# A minibinder for a DUF86 domain-containing protein

The target was a bacterial DUF86 domain-containing protein. The site was a mostly helical surface, where hydrophobic side chains lay among acidic and basic ones. Facing it was a helical minibinder of 84 residues.

The target sequence: MSNPLRDADYLEHIQDAIAKVFRYTKGKNESDFLGDELVQDGVIRNLEIVGEAVSKLTPELKARHADVPWGDISGMRNRLIHGYVTVNLEIVWSTVVKVLPEFRDKVTVIQRLLSQSGS

The starting binder: SEAARRLENIDQLAWLFNAAYRFAGPDVTAELAEAVEDLTRFNEDLAEEGEPEISEAELLAELREENPEGAEALADYFRSVRSQ

All structures and outcomes here were computed rather than measured, so every verdict on binding is a prediction from a modelled interface.

At the start, the binder's helix 1 lay along the site, with Trp15 against the target's Met76 and Leu80, and Phe23 against its Ile73 and Phe103. Helix 2 formed salt bridges with the target's Glu30, Glu90 and Lys98. Each step applied several changes to the working design, meaning the best design so far, which makes any explanation for a single residue an inference.

## Helix 1 and the charged flank on helix 2

Step 1 combined D11F, L16R, F23S and F42R, and predicted binding was sharply reduced. The binder's Asp11 had paired with the target's Arg79, while Leu16 and Phe42 had rested on the target's Ser94 and Val87. Phe23 had filled a patch formed by the target's Pro69, Ile73, Val99, Glu102, Phe103 and Lys106, which a small serine probably could not cover. The variant could not be placed reliably, so the starting sequence remained the working design.

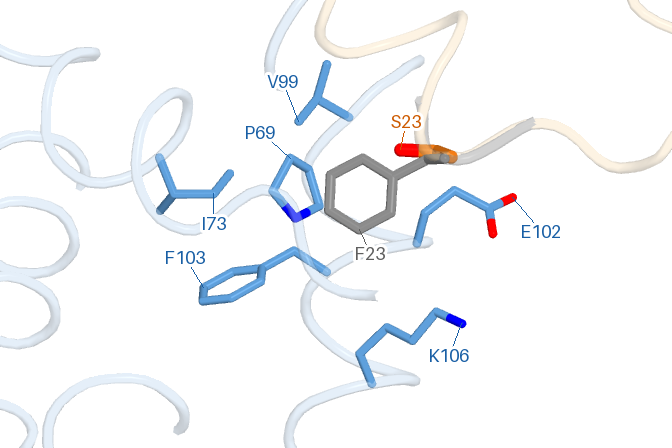
F23S overlaid on the earlier pose, with the old side chain in gray, the new one in orange, and target residues including Ile73, Val99 and Phe103 in blue. Each close-up shows one of several predicted models, with close polar atoms joined by dashes; the discussion ignores those that don't recur across predictions.

With L16A, E34A and E49A in step 2, the modelled interface deteriorated severely, and no dependable pose emerged. Alanine could hardly reproduce the packing of the binder's Leu16 on the target's Ser94, and it had no charge to replace Glu34 opposite the target's Lys98. The binder's Glu49 had made no lasting contact.

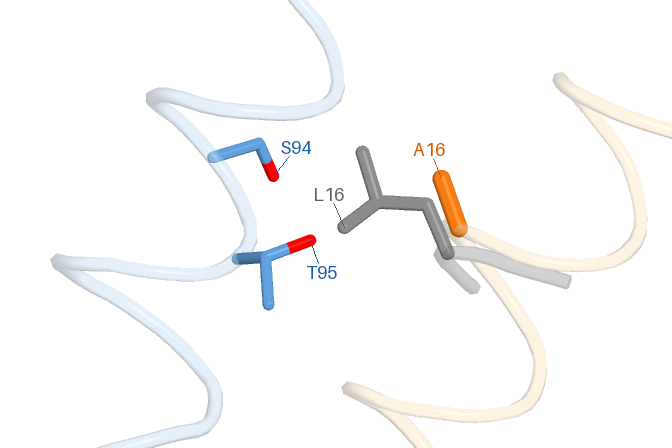
L16A beside the target's Ser94 and Thr95.

Step 3, Q12T, R22Q and R41Y, was computed to be strongly unfavorable. The binder's Gln12 had hydrogen-bonded to the backbone of the target's Arg79, a reach that threonine may have lacked. The arginines had formed salt bridges, Arg22 with the target's Asp72 and Arg41 with its Glu30 and Glu90. Both charges were now gone, and the binder's position was uncertain.

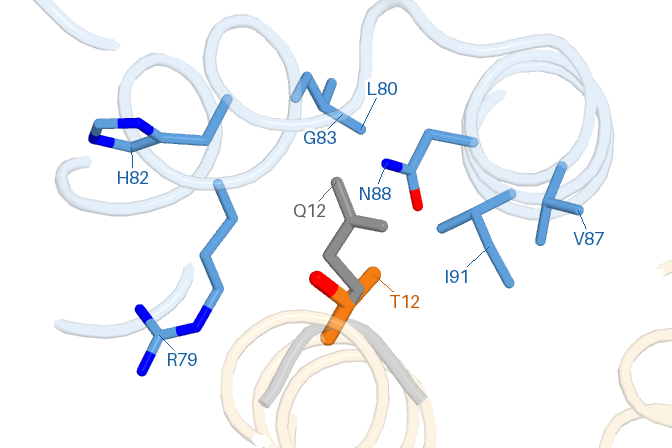
Q12T near the target's Arg79, Asn88 and Ile91.

R5S, E37S and D45E, in step 4, were predicted to impair binding. Serine at binder position 5 gave up the arginine's packing on the target's Tyr84. Glu45, like the aspartate before it, left a negative charge near the target's Glu90, and position 37 stayed out of steady contact. The variant seemed to lose packing without relieving any repulsion.

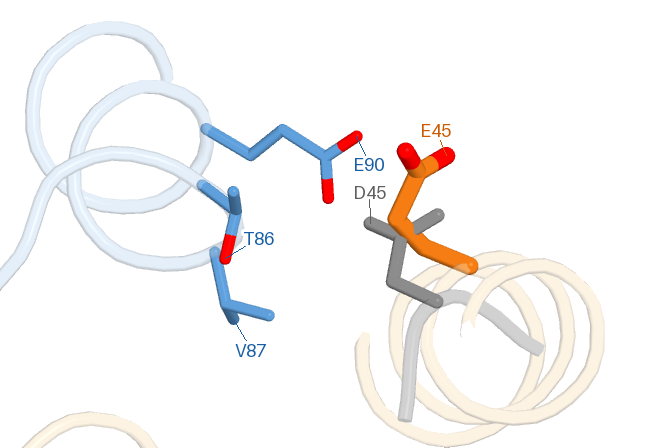
D45E with the target's Thr86, Val87 and Glu90.

## The middle of helix 1 and its surroundings

Step 5 brought W15D, R22L and E34Q, and the modelled interface deteriorated greatly. The binder's Trp15 had packed against the target's Asp72, Met76, Arg79, Leu80 and Thr95 while hydrogen-bonding to the Asp72 backbone. Aspartate offered neither a broad ring nor a side-chain donor. The other changes removed charges that had paired with the target's Asp72 and Lys98, and no reliable complex was found.

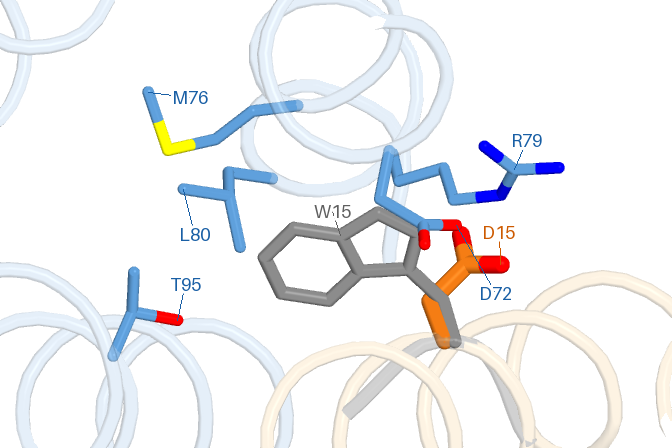
W15D laid onto the earlier pose, among the target's Asp72, Met76, Arg79, Leu80 and Thr95.

In step 6, R5W, L13M, W15I and N18K were predicted to impair binding severely. The binder's Leu13 and Asn18 had only grazed the target, while Arg5 had leaned on the target's Tyr84. Isoleucine kept position 15 hydrophobic, yet the binder found no clear placement, which suggested that hydrophobicity alone might not substitute for tryptophan.

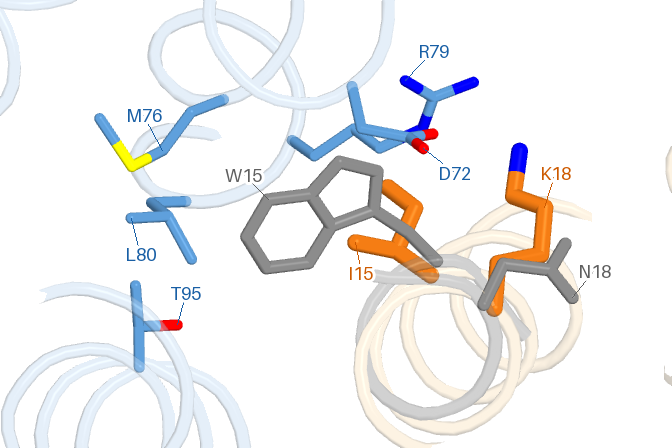
W15I and N18K on the earlier pose, near the target's Asp72, Met76 and Arg79.

Step 7 paired N9S with F42D, and predicted binding was reduced. The binder's Phe42 had packed on the target's Val87, whereas aspartate put another negative charge close to the target's Glu90, a plausible source of repulsion. Position 9 stayed unengaged, and new packing between the binder's Glu8 and the target's Tyr84 did not make up the difference.

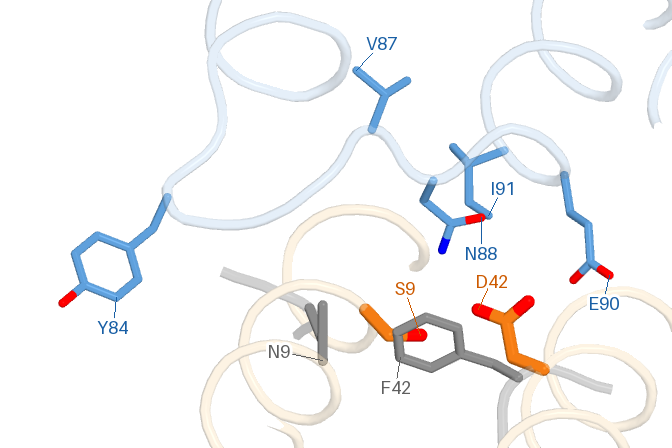
F42D and N9S with the target's Tyr84, Val87, Glu90 and Ile91.

W15V, E49A and A61E made up step 8, which was computed to be highly unfavorable and gave no trustworthy pose. Neither Glu49 nor Ala61 of the binder had touched the target consistently. Suspicion therefore fell on the exchange of a large indole for a small valine, although the other changes could have affected the binder's own fold.

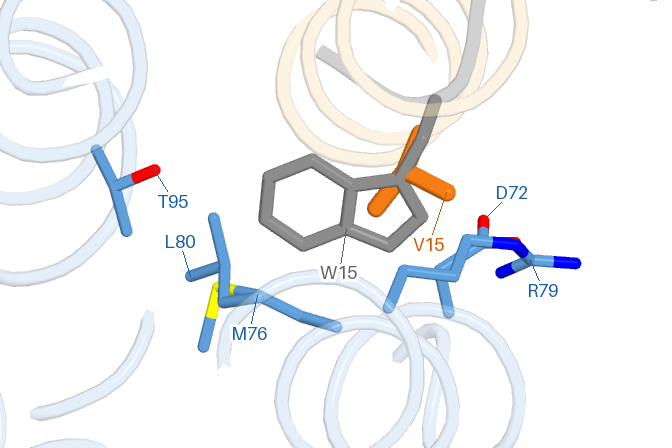
W15V facing the target's Met76, Leu80 and Thr95.

The changes in step 9 were N9H, A19L and E49W, and the modelled interface deteriorated. The binder's Leu19 kept alanine's contact with the target's Val99 and also reached Pro69. One helical turn away, however, Trp15 lost its packing on the target's Asp72 and Thr95, so leucine may have gained its contact by displacing a neighbour. The binder's His9 and Trp49 found no steady partners.

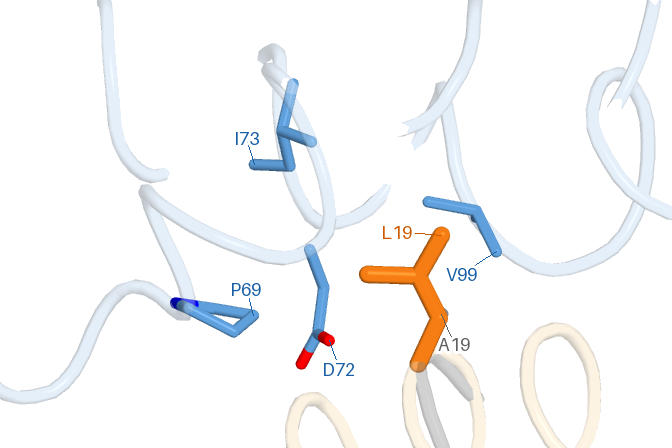
A19L beside the target's Pro69, Asp72, Ile73 and Val99.

After W15N and E34W in step 10, predicted binding was much reduced. Asparagine could donate a hydrogen bond, but it lacked the surface that the binder's Trp15 had spread over the target's Met76 and Leu80. Tryptophan at position 34 could not form a salt bridge with the target's Lys98. The complex was too uncertain to reveal new contacts.

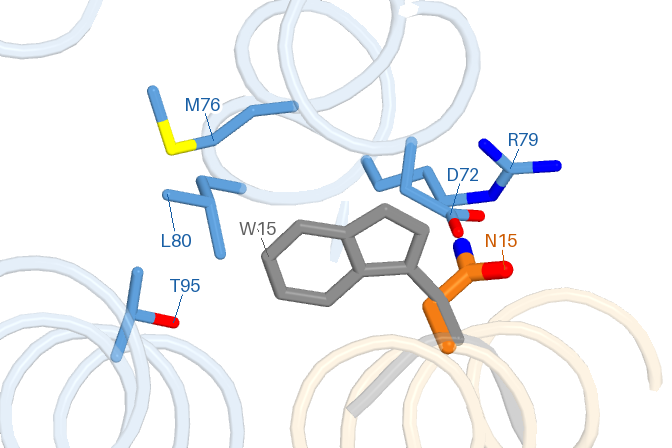
W15N superimposed on the earlier pose, with the target's Asp72, Met76 and Leu80.

Step 11, R5D, W15V and D45E, was predicted to impair binding heavily, again without a settled pose. It removed the binder's central tryptophan and the arginine that had lain on the target's Tyr84, and it kept an acid near the target's Glu90. No change had been carried forward up to this point.

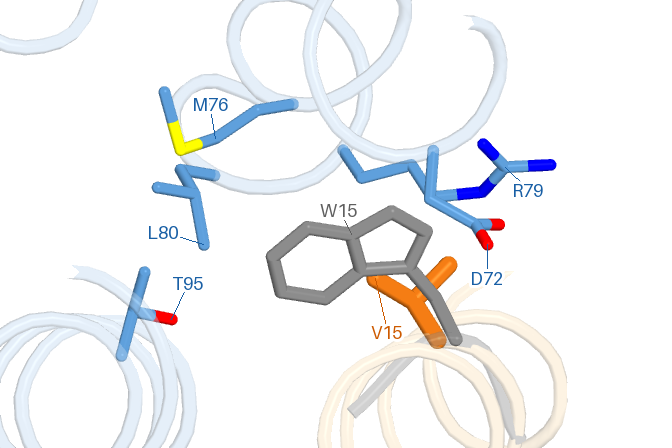
W15V placed on the earlier pose, near the target's Met76, Arg79 and Leu80.

## Around the target's Val99, Arg79 and Ile91

Step 12 introduced A19V and A20T, and the modelled interface improved. The binder's Val19 packed on the target's Asp72 as well as Val99. Thr20 packed on the target's Lys98, where alanine had only brushed Val99, though the binder's Glu34 lost its own packing on that lysine. Modest growth may have filled space that suited valine better than the longer leucine. Both changes entered the working design.

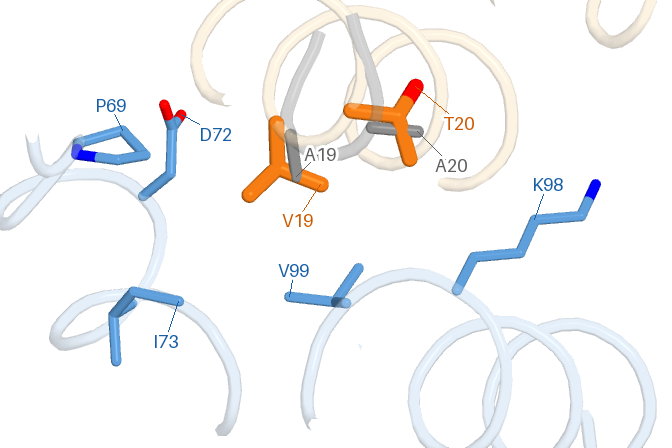
A19V and A20T with the target's Asp72, Lys98 and Val99.

D11E, L16K, F42R and E66Q followed in step 13 and were computed to be very unfavorable. The binder's Glu11 kept the salt bridge to the target's Arg79 but lost the packing, and Gln66 gave up the bridge that Glu66 made to Arg79 in the new working design. Arg42 scarcely reached the target's Asn88 and Ile91, where Phe42 had been resting.

The binder's Lys16 hydrogen-bonded to the target's Ser94, and its Ala4 and Glu8 gained packing on the target's Tyr84, but its Asp38 lost the bridge to the target's Lys98. The lost packing and charge pairs apparently outweighed the gains.

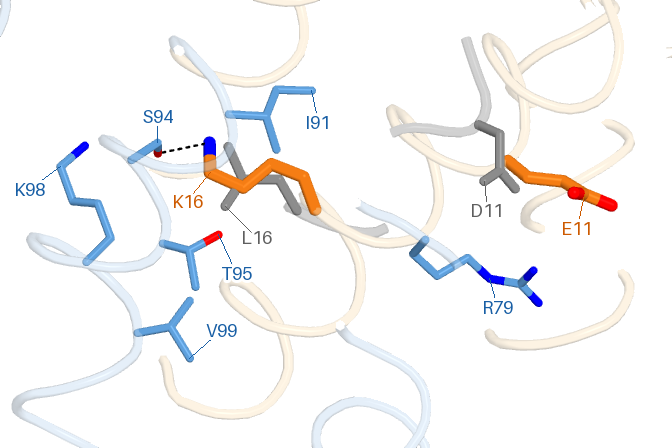
L16K and D11E near the target's Arg79, Ile91, Ser94 and Lys98.

With D11A and R22P in step 14, predicted binding was reduced. The binder's Ala11 hardly touched the target's Arg79, and Pro22 kept contact with the target's Pro69 but not Asp72, so both positions lost their salt bridges. Proline may also have distorted the helix, since the adjacent Phe23 lost its packing on the target's Ile73. The bridge from the binder's Glu66 to Arg79 disappeared too.

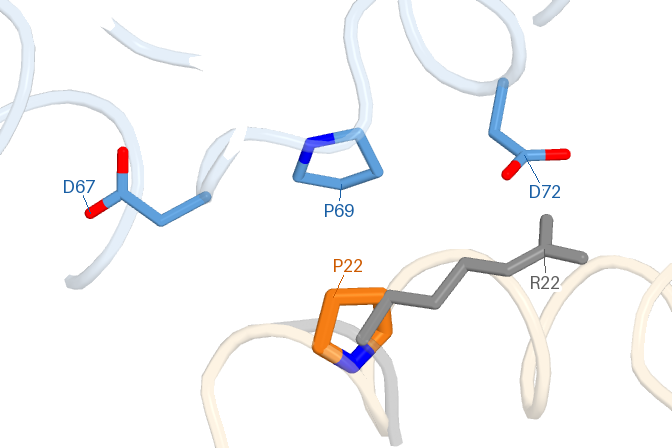
R22P beside the target's Asp67, Pro69 and Asp72.

Step 15 tried E8M, L16A and F42W, and the modelled interface deteriorated markedly. The binder's Ala16 and Trp42 both stayed on the target's Ile91, but lost its Ser94 and Asn88, respectively, and Trp15 came away from the target's Thr95. Met8 and Glu34 gained packing on the target's His82 and Lys98. A larger ring at position 42 did not seem to compensate for a smaller side chain at 16.

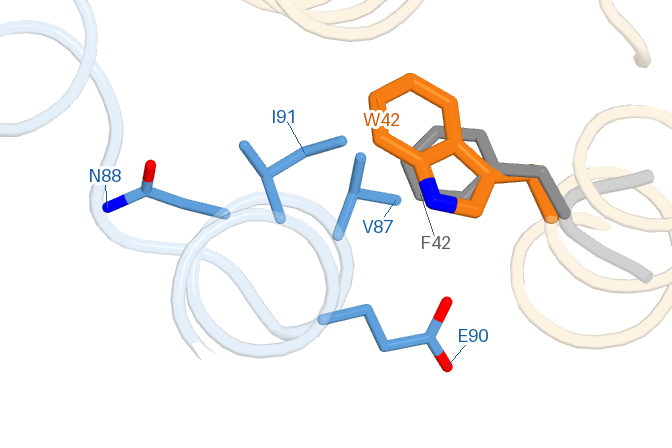
F42W with the target's Val87, Asn88, Glu90 and Ile91.

In step 16, E8L, W15V, E34A and E66R were predicted to impair binding greatly, and the binder's placement became unreliable. Its Glu8 and Glu34 had made only glancing contacts. The likelier causes were the loss of Trp15 and the charge reversal at position 66, which turned a partner of the target's Arg79 into another arginine.

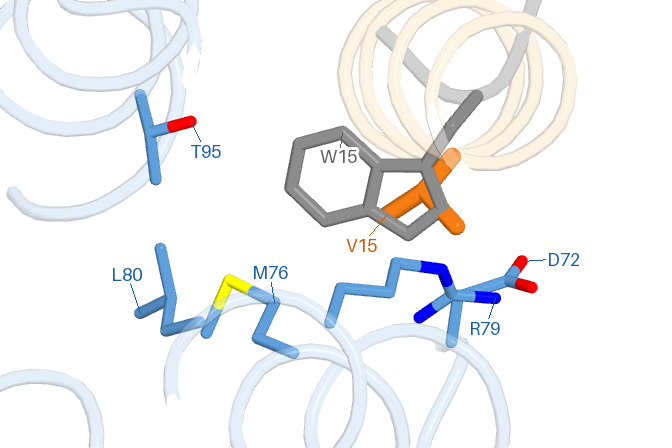
W15V among the target's Asp72, Met76, Arg79 and Thr95.

## The two ends of helix 1

Step 17 joined N9D with Q12Y, and predicted binding was strongly reduced. The binder's Tyr12 preserved the hydrogen bond to the backbone of the target's Arg79 and packed on Arg79 and Ile91, but it lost glutamine's hydrogen bond to the target's Asn88. The binder's Glu66 also lost its salt bridge, and Asp9 made no stable contact. The bulky ring may have disturbed the polar network around Arg79.

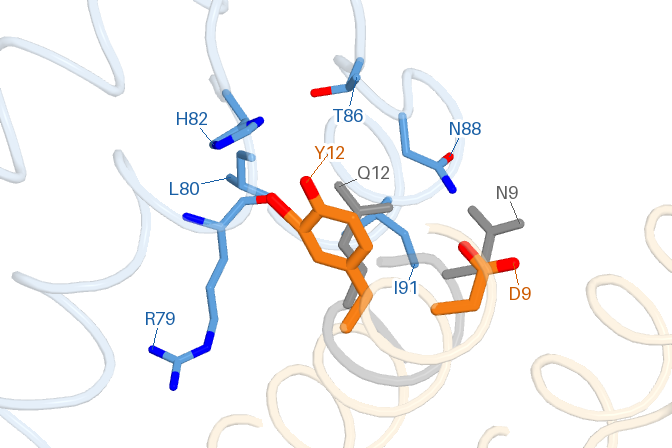
Q12Y and N9D near the target's Arg79, Asn88 and Ile91.

E8Q, N9L, E34D and E65K, in step 18, were computed to be favorable, and all joined the working design. The binder's Gln8 packed on the target's His82, which glutamate had only skimmed, and Leu9 lightly touched the target's Asn88. Asp34 remained at the fringe of the target's Lys98, while Lys65 had no regular partner. These small differences did not clearly explain the gain.

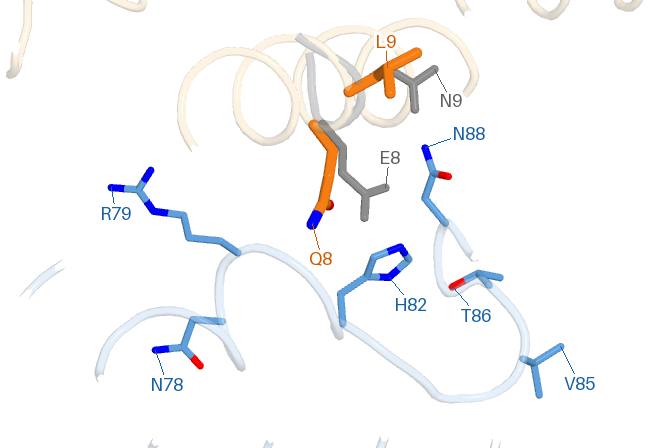
E8Q and N9L with the target's His82, Thr86 and Asn88.

Step 19 made R22K, E31P and A73V, and predicted binding was improved, so all were kept. The binder's Lys22 retained the packing on the target's Pro69 and the salt bridge with Asp72, but no longer packed against that aspartate. The binder's Asn18 gained a hydrogen bond to Asp72, and its Asp34 packed on the target's Lys98. Lysine may have left room for Asn18, although Pro31 and Val73, neither in steady contact with the target, could have acted through the binder's fold.

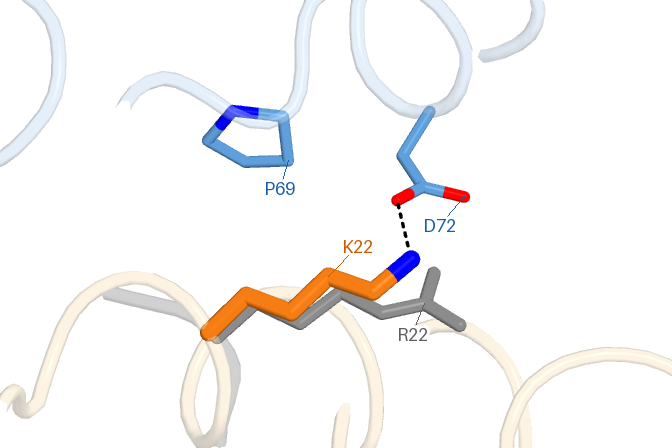
R22K beside the target's Pro69 and Asp72.

## The whole interface

The best design was the one from step 19. It carried E8Q, N9L, A19V, A20T, R22K, E31P, E34D, E65K and A73V. Its predicted binding was greatly improved over the start, and its interface was modelled with confidence.

Its sequence: SEAARRLQLIDQLAWLFNVTYKFAGPDVTAPLADAVEDLTRFNEDLAEEGEPEISEAELLAELRKENPEGAEVLADYFRSVRSQ

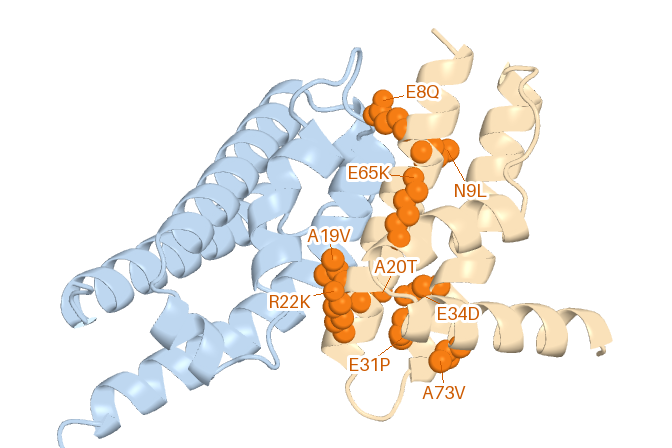
The final complex, with the target in pale blue, the binder in pale orange, and side chains that differ from the start as orange spheres.

The predictions favored a binder whose helix 1 carried the interface, with tryptophan at position 15 providing both broad packing and a hydrogen bond to the target's backbone. Every variant with Asp, Asn, Ile or Val there lost a reliable pose, though always alongside other changes. Phe23 covered the patch around the target's Ile73 and Phe103, and Gln12 reached the backbone of its Arg79. Between them, the preferred designs had leucine at 16 and the compact valine and threonine at 19 and 20, with Phe42 adding packing from helix 2.

Around that core, the predictions favored complementary charges: acids at binder positions 11 and 66 for the target's Arg79, acids at 34 and 38 for its Lys98, lysine or arginine at 22 for its Asp72, and arginine at 41 for its Glu30 and Glu90. They disfavored variants that removed those charges, shrank the aromatic residues at 15 or 23, or put a charge at 16 or 42. Alanine at 16, tyrosine at 12, leucine at 19, proline at 22 and tryptophan at 42 also appeared only in designs with reduced predicted binding.